# Tuning a minibinder against an MmcQ/YjbR family protein

The binder covers a surface of strands and loops on an MmcQ/YjbR family DNA-binding protein from Phenylobacterium sp. This surface includes a hydrophobic patch of leucines and methionine and a largely polar loop rich in arginine.

Target sequence: MTSPPPAAVPQASALRAAIQAMPGAGGSPLALPSARGVTLWKVMGRMFAIQTDAPKNQSVILKCDPHLAEILKQQYAGVGHRSHLDRRFWISVTLDADVPLAETQRLVAHSYDLVRAGLTRKQKAELEALAT

Starting minibinder, 93 residues: NKKKKEKLYIKEMKEKFGKFIKAMIDIFESGKSKKEIIKESNEANQKNDEELLNVHLKYGADLDSPDVKKAQKEATDLYEKKVKPYEDKLKAQ

Every structure and binding outcome described here is a computational prediction, not a measurement. Replacements are always in the binder, and each candidate is built on and compared with the best design so far.

## Helix 2 and the target's strands

Candidate 1 changes Phe17 to Leu and Asp49 to Gly, for a large predicted loss. Originally, Phe17 in helix 1 rests against target Asp86, and Asp49 in helix 2 hydrogen-bonds to target Trp90. The candidate cannot be placed reliably on the target. Glycine removes the bonding group and may loosen the helix, though either replacement could be responsible.

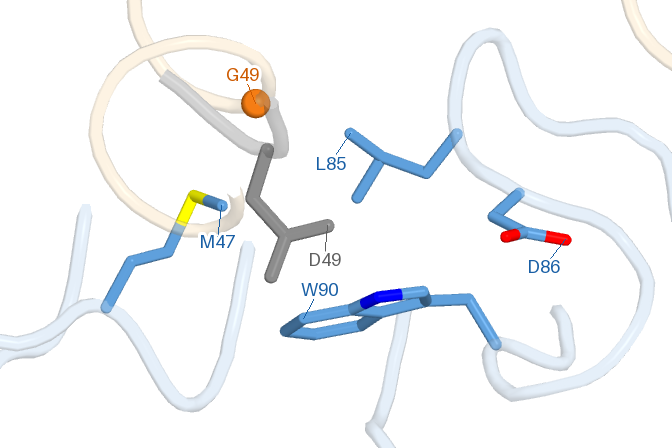
Asp49 to Gly near target Trp90, with the old side chain gray, the new one orange and target residues blue. Only one of the repeated predictions is pictured each time, with dashes for its possible hydrogen bonds; only those that persist from model to model count as bonds in the text.

Candidate 2 changes Glu36 to Asp and Leu53 to His, for a large predicted gain. Position 36 makes no lasting contact in either form. At position 53 in helix 2, histidine keeps leucine's packing against target Leu40 and Met47 and hydrogen-bonds to target His84, which leucine simply lay against. A ring that both packs and bonds probably suits this boundary between hydrophobic and polar surface. Although binder Gln46 loses its hydrogen bond to target Arg46, both replacements carry forward.

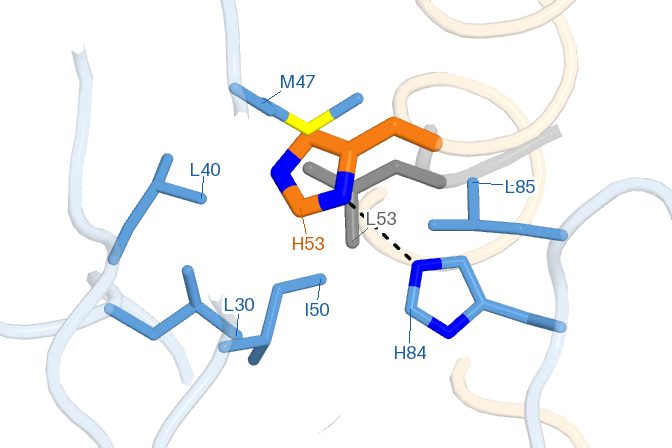
Leu53 to His among target Leu40, Met47 and His84.

Candidate 3, Glu50 to Asp with Leu57 to Phe, is predicted to impair binding greatly. Glu50 only grazes the target around Met47, while Leu57 sits against target Leu30 and Leu32. No dependable pose emerges. The ring may crowd those leucines, and aspartate may weaken helix 2.

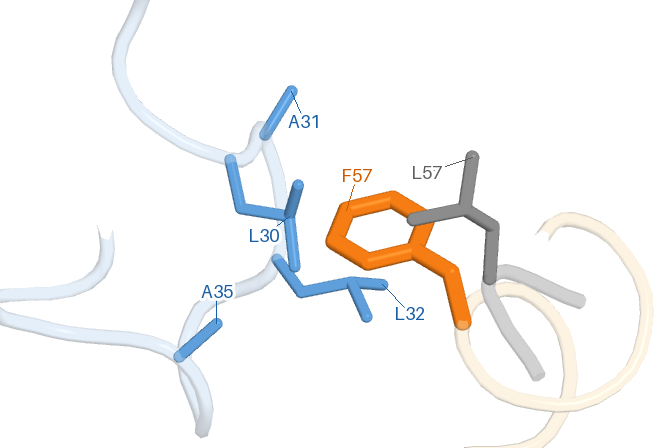
Leu57 to Phe, overlaid on the earlier pose beside target Leu30 and Leu32.

Candidate 4, Gln46 to Tyr with Asp88 to Lys, is predicted to improve binding. Tyrosine, like glutamine, lies against target Arg46, and its ring plausibly offers a better face for the flat, charged guanidinium group. Binder Glu43 gains a salt bridge to that arginine, while binder Asp49 loses one to target Lys63. Binder position 88 has no stable contact before or after. Both replacements are kept.

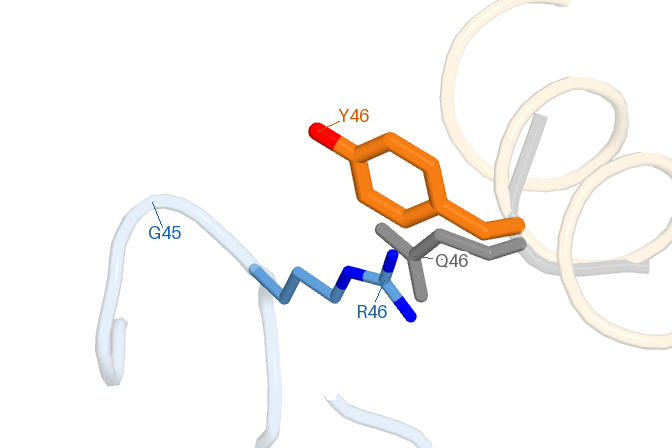
Gln46 to Tyr beside target Gly45 and Arg46.

## Around target Met47 and His84

Candidate 5 takes Tyr46 to Trp and His53 to Met, and the predicted effect is strongly negative. Tryptophan still meets target Arg46. Methionine touches target Met47, Ile50 and Leu85, but gives up target Leu40 and the hydrogen bond to target His84. Hydrophobic packing alone seems insufficient here, although the bulkier tryptophan may contribute.

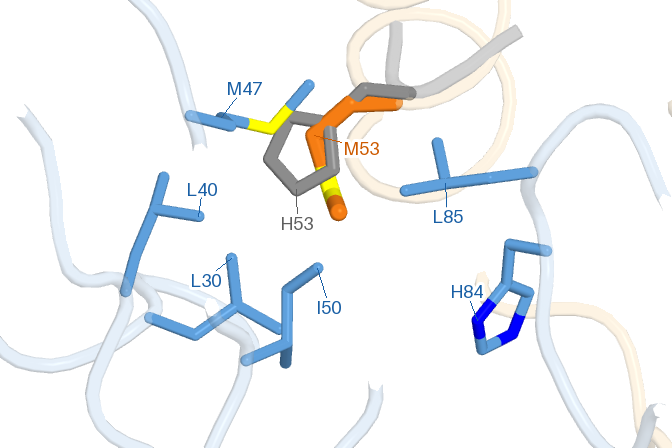
His53 to Met among target Met47, Ile50, His84 and Leu85.

In candidate 6, His53 to Arg and Leu57 to Met bring a large predicted loss. The binder's placement becomes uncertain, so new contacts cannot be read. These longer, more flexible side chains may fit poorly where histidine bonded to target His84 and leucine met target Leu30 and Leu32.

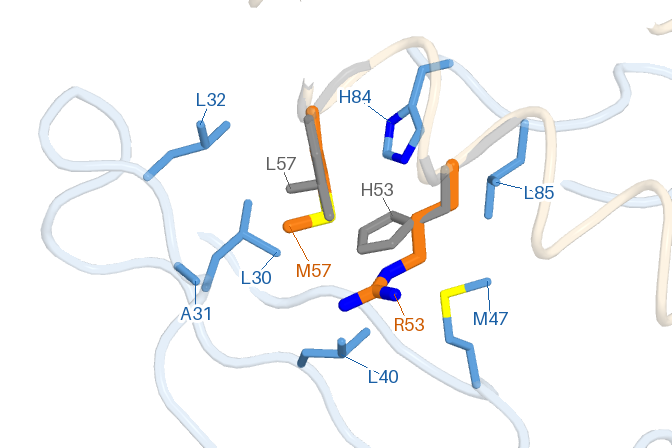
His53 to Arg and Leu57 to Met, overlaid on the earlier pose near target Leu30, Met47 and His84.

Candidate 7 changes His53 to Glu and Tyr79 to Glu, with a strongly negative predicted effect. Glu53 still hydrogen-bonds to target His84, and Glu79 in helix 3 trades tyrosine's packing and hydrogen bond with target Arg88 for a salt bridge. However, the binder shifts. It gains contacts with target Ser34 and Lys42, while its Phe17 and Leu52 lose their hold on the target's Leu85–Asp86 stretch. Favorable polar pairs apparently cannot make up for the disturbed packing.

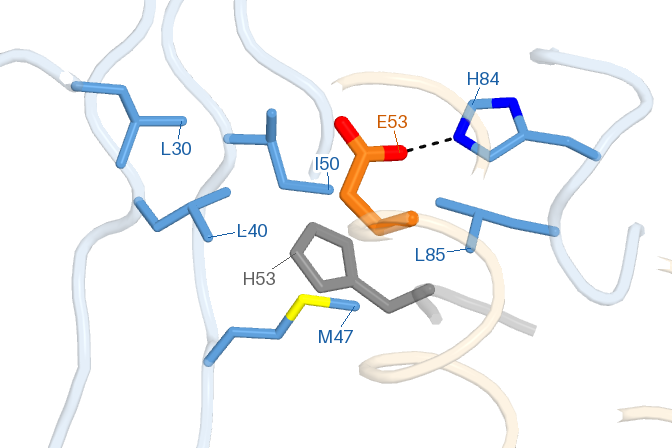
His53 to Glu among target Met47, Ile50 and His84.

## The arginine-rich loop and its surroundings

For candidate 8, Phe20 to Met and Gln72 to Arg give a predicted loss. Position 20 only brushes the target either way. Arg72 in helix 3 keeps glutamine's hydrogen bond to the target Ser83 backbone and adds one to the target Leu85 backbone. It also puts positive charge beside target Arg87, and that repulsion may outweigh the added contact.

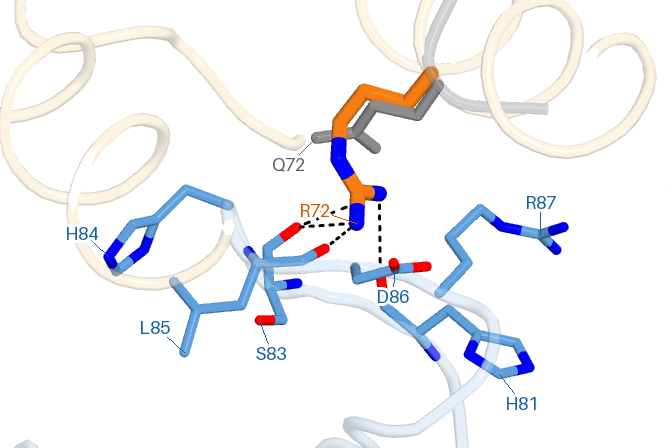
Gln72 to Arg near target Ser83, Leu85 and Arg87.

Candidate 9, Tyr46 to Gln with Leu52 to Asp, is predicted to impair binding severely. Gln46 still touches target Arg46, but the salt bridge from binder Glu43 disappears. Leu52 covered target Leu85 and Asp86, whereas aspartate reaches only the leucine. Target Asp86 also loses binder Phe17 and ends up near binder Asp49, suggesting that packing has given way to crowded negative charge.

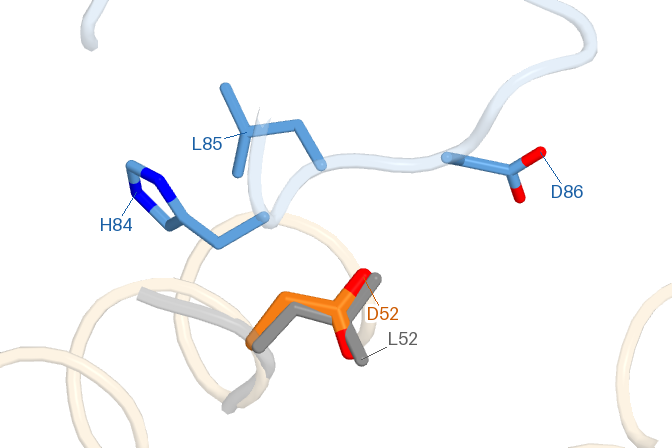
Leu52 to Asp beside target Leu85 and Asp86.

Candidate 10 takes Glu50 to Asn and Glu87 to Gln, and the predicted loss is large. The glutamates only skim target Met47 and Arg88, respectively, yet the candidate finds no reliable pose. The contacts do not explain this.

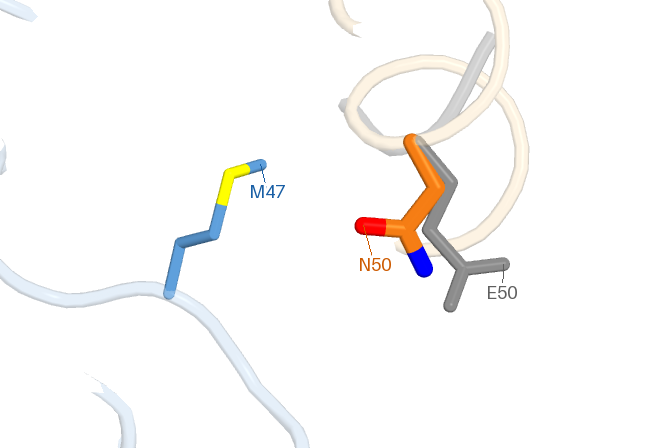
Glu50 to Asn, overlaid on the earlier pose near target Met47.

## Target Leu30 and Leu32

With Glu43 to Lys and Leu57 to His, candidate 11 shows a large predicted loss. Reversing the charge at position 43 removes the salt bridge to target Arg46. His57 still contacts target Leu30 and Leu32, but a polar ring is probably a poorer partner for them. Either change could account for the result.

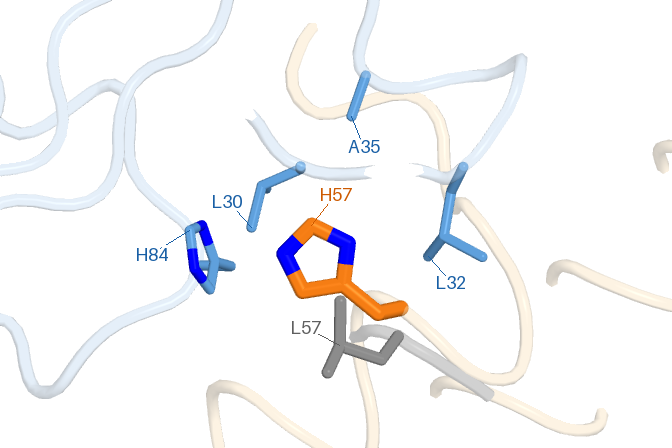
Leu57 to His beside target Leu30 and Leu32.

Candidate 12 combines Glu50 to Asp with Leu57 to Tyr and is predicted to impair binding greatly. As in candidate 3, no trustworthy pose is found. An aromatic ring may be too large against the target leucines, but both candidates also carry Asp50, so the causes cannot be separated.

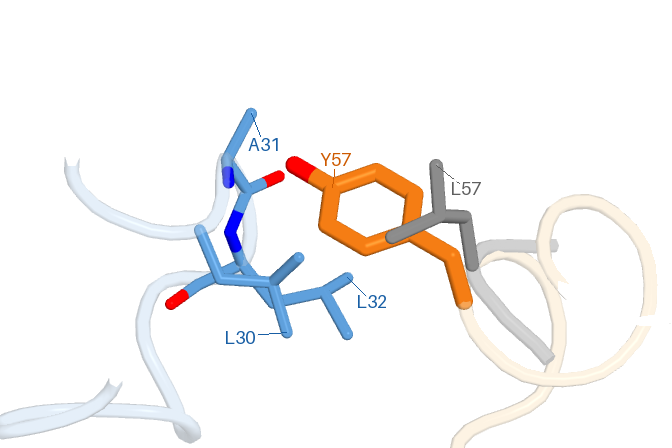
Leu57 to Tyr, overlaid on the earlier pose beside target Leu30 and Leu32.

## Target Asp86 and the strand surface

Candidate 13 changes Phe17 to Tyr and Lys69 to Val, and the predicted effect is positive. Tyrosine keeps the ring against target Asp86 and adds hydrogen bonds to target Asp86 and Arg88, the likeliest source of the gain. Val69 lightly brushes target Arg87, where lysine had no steady contact. Binder Lys73 and Thr76 also settle against that arginine, despite the lysine's like charge. This becomes the best design so far.

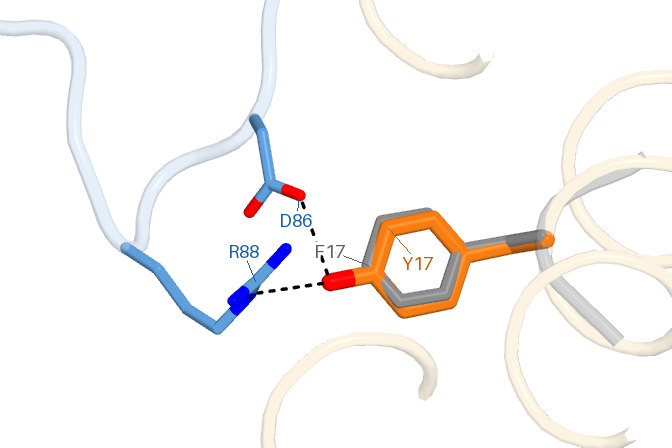
Phe17 to Tyr beside target Asp86 and Arg88.

In candidate 14, Tyr46 to Asp and Val69 to Ile produce a large predicted loss. Asp46 forms salt bridges with target Arg46 and Lys63, but the ring packing and the bridge from binder Glu43 are gone. Ile69 makes no steady contact, and binder Gln72 leaves target Arg87. Target Arg46 may be better served by a ring and a nearby acid than by an acid at position 46.

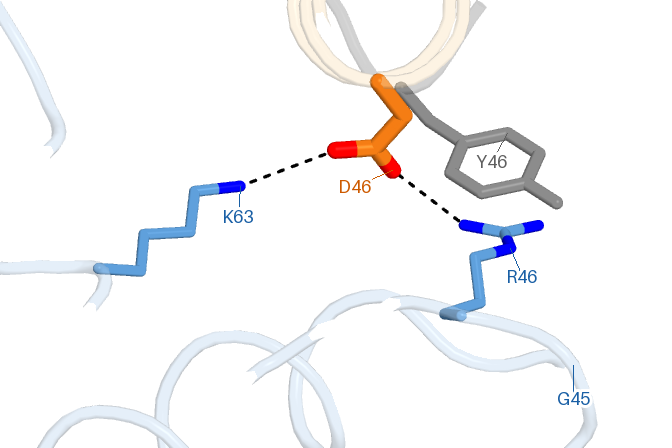
Tyr46 to Asp near target Arg46 and Lys63.

Candidate 15, His53 to Arg with Leu63 to Gly, has a strongly negative predicted effect. Arginine still lies on the hydrophobic patch, but loses the bond to target His84 and approaches the positive target Lys42. In the binder's loop, glycine leaves only glancing contact where Leu63 covered target Arg82, Ser83 and His84. Repulsion and lost packing plausibly both contribute.

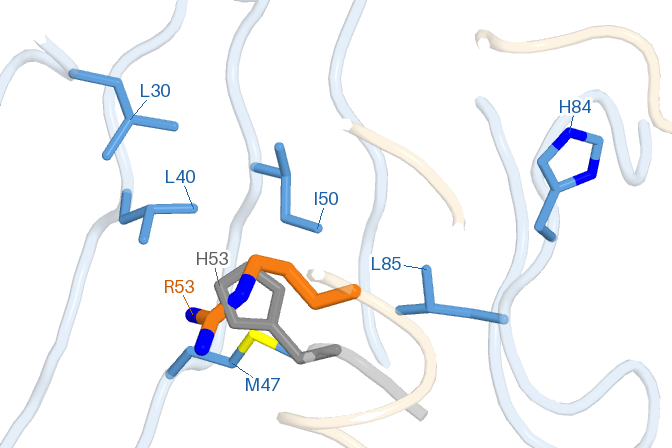
His53 to Arg among target Leu40, Met47, Ile50 and His84.

Candidate 16 changes Tyr17 to Arg and Gln72 to Ser and is predicted to impair binding. Arg17 forms a salt bridge with target Asp86 but lacks tyrosine's bond to target Arg88, which also loses packing from binder Phe20 and a hydrogen bond from binder Tyr79. Ser72 drops the bond to the target Ser83 backbone, presumably because it is too short. The salt bridge seems a poor exchange for this network.

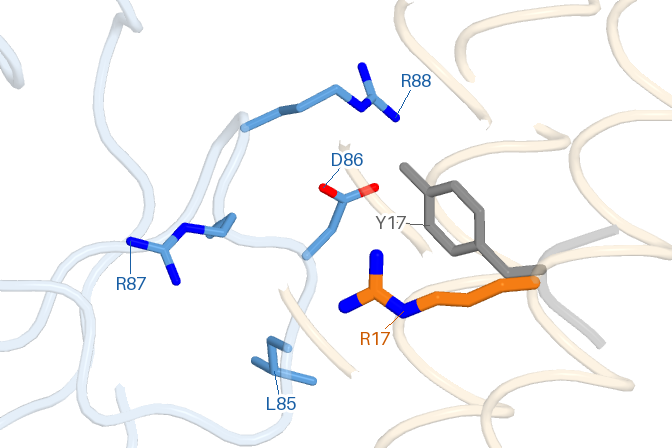
Tyr17 to Arg near target Asp86 and Arg88.

## The whole interface

Candidate 13 is the best overall, a large predicted gain over the start with a confidently modelled interface. It carries Phe17 to Tyr, Glu36 to Asp, Gln46 to Tyr, Leu53 to His, Lys69 to Val and Asp88 to Lys.

Final sequence: NKKKKEKLYIKEMKEKYGKFIKAMIDIFESGKSKKDIIKESNEANYKNDEELHNVHLKYGADLDSPDVVKAQKEATDLYEKKVKPYEKKLKAQ

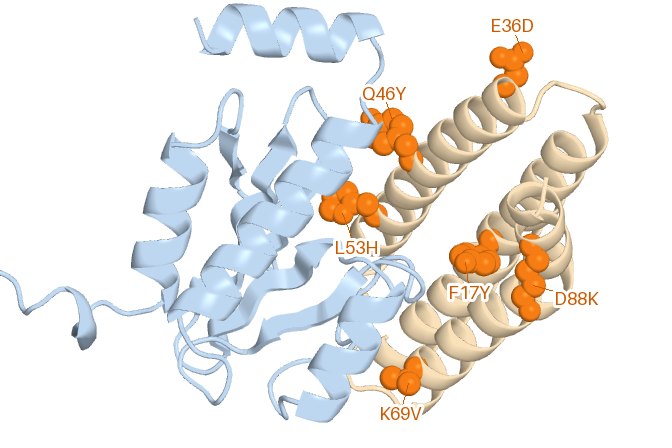
The final complex, with the target pale blue, the binder pale orange and side chains that differ from the start as orange spheres.

Because replacements come in pairs, preferences at single positions are inferences. Along helix 2, the predictions favor histidine at 53, packing on target Leu40 and Met47 while bonding to target His84, with leucines at 52 and 57. They favor binder Tyr46 and Glu43 together at target Arg46, and binder Asp49 at target Trp90. Against the arginine-rich loop, they favor tyrosines at 17 and 79 and glutamine at 72, which all pack and hydrogen-bond, plus leucine at 63. Binder Glu50 appears worth keeping despite its faint contact.

The predictions disfavor glycine at contact positions, rings at 57, an acid at 52, and positive charge at 43, 53 or 72. They also disfavor trading a packed tyrosine for a salt bridge, an exchange that accompanies predicted losses at 17, 46 and 79.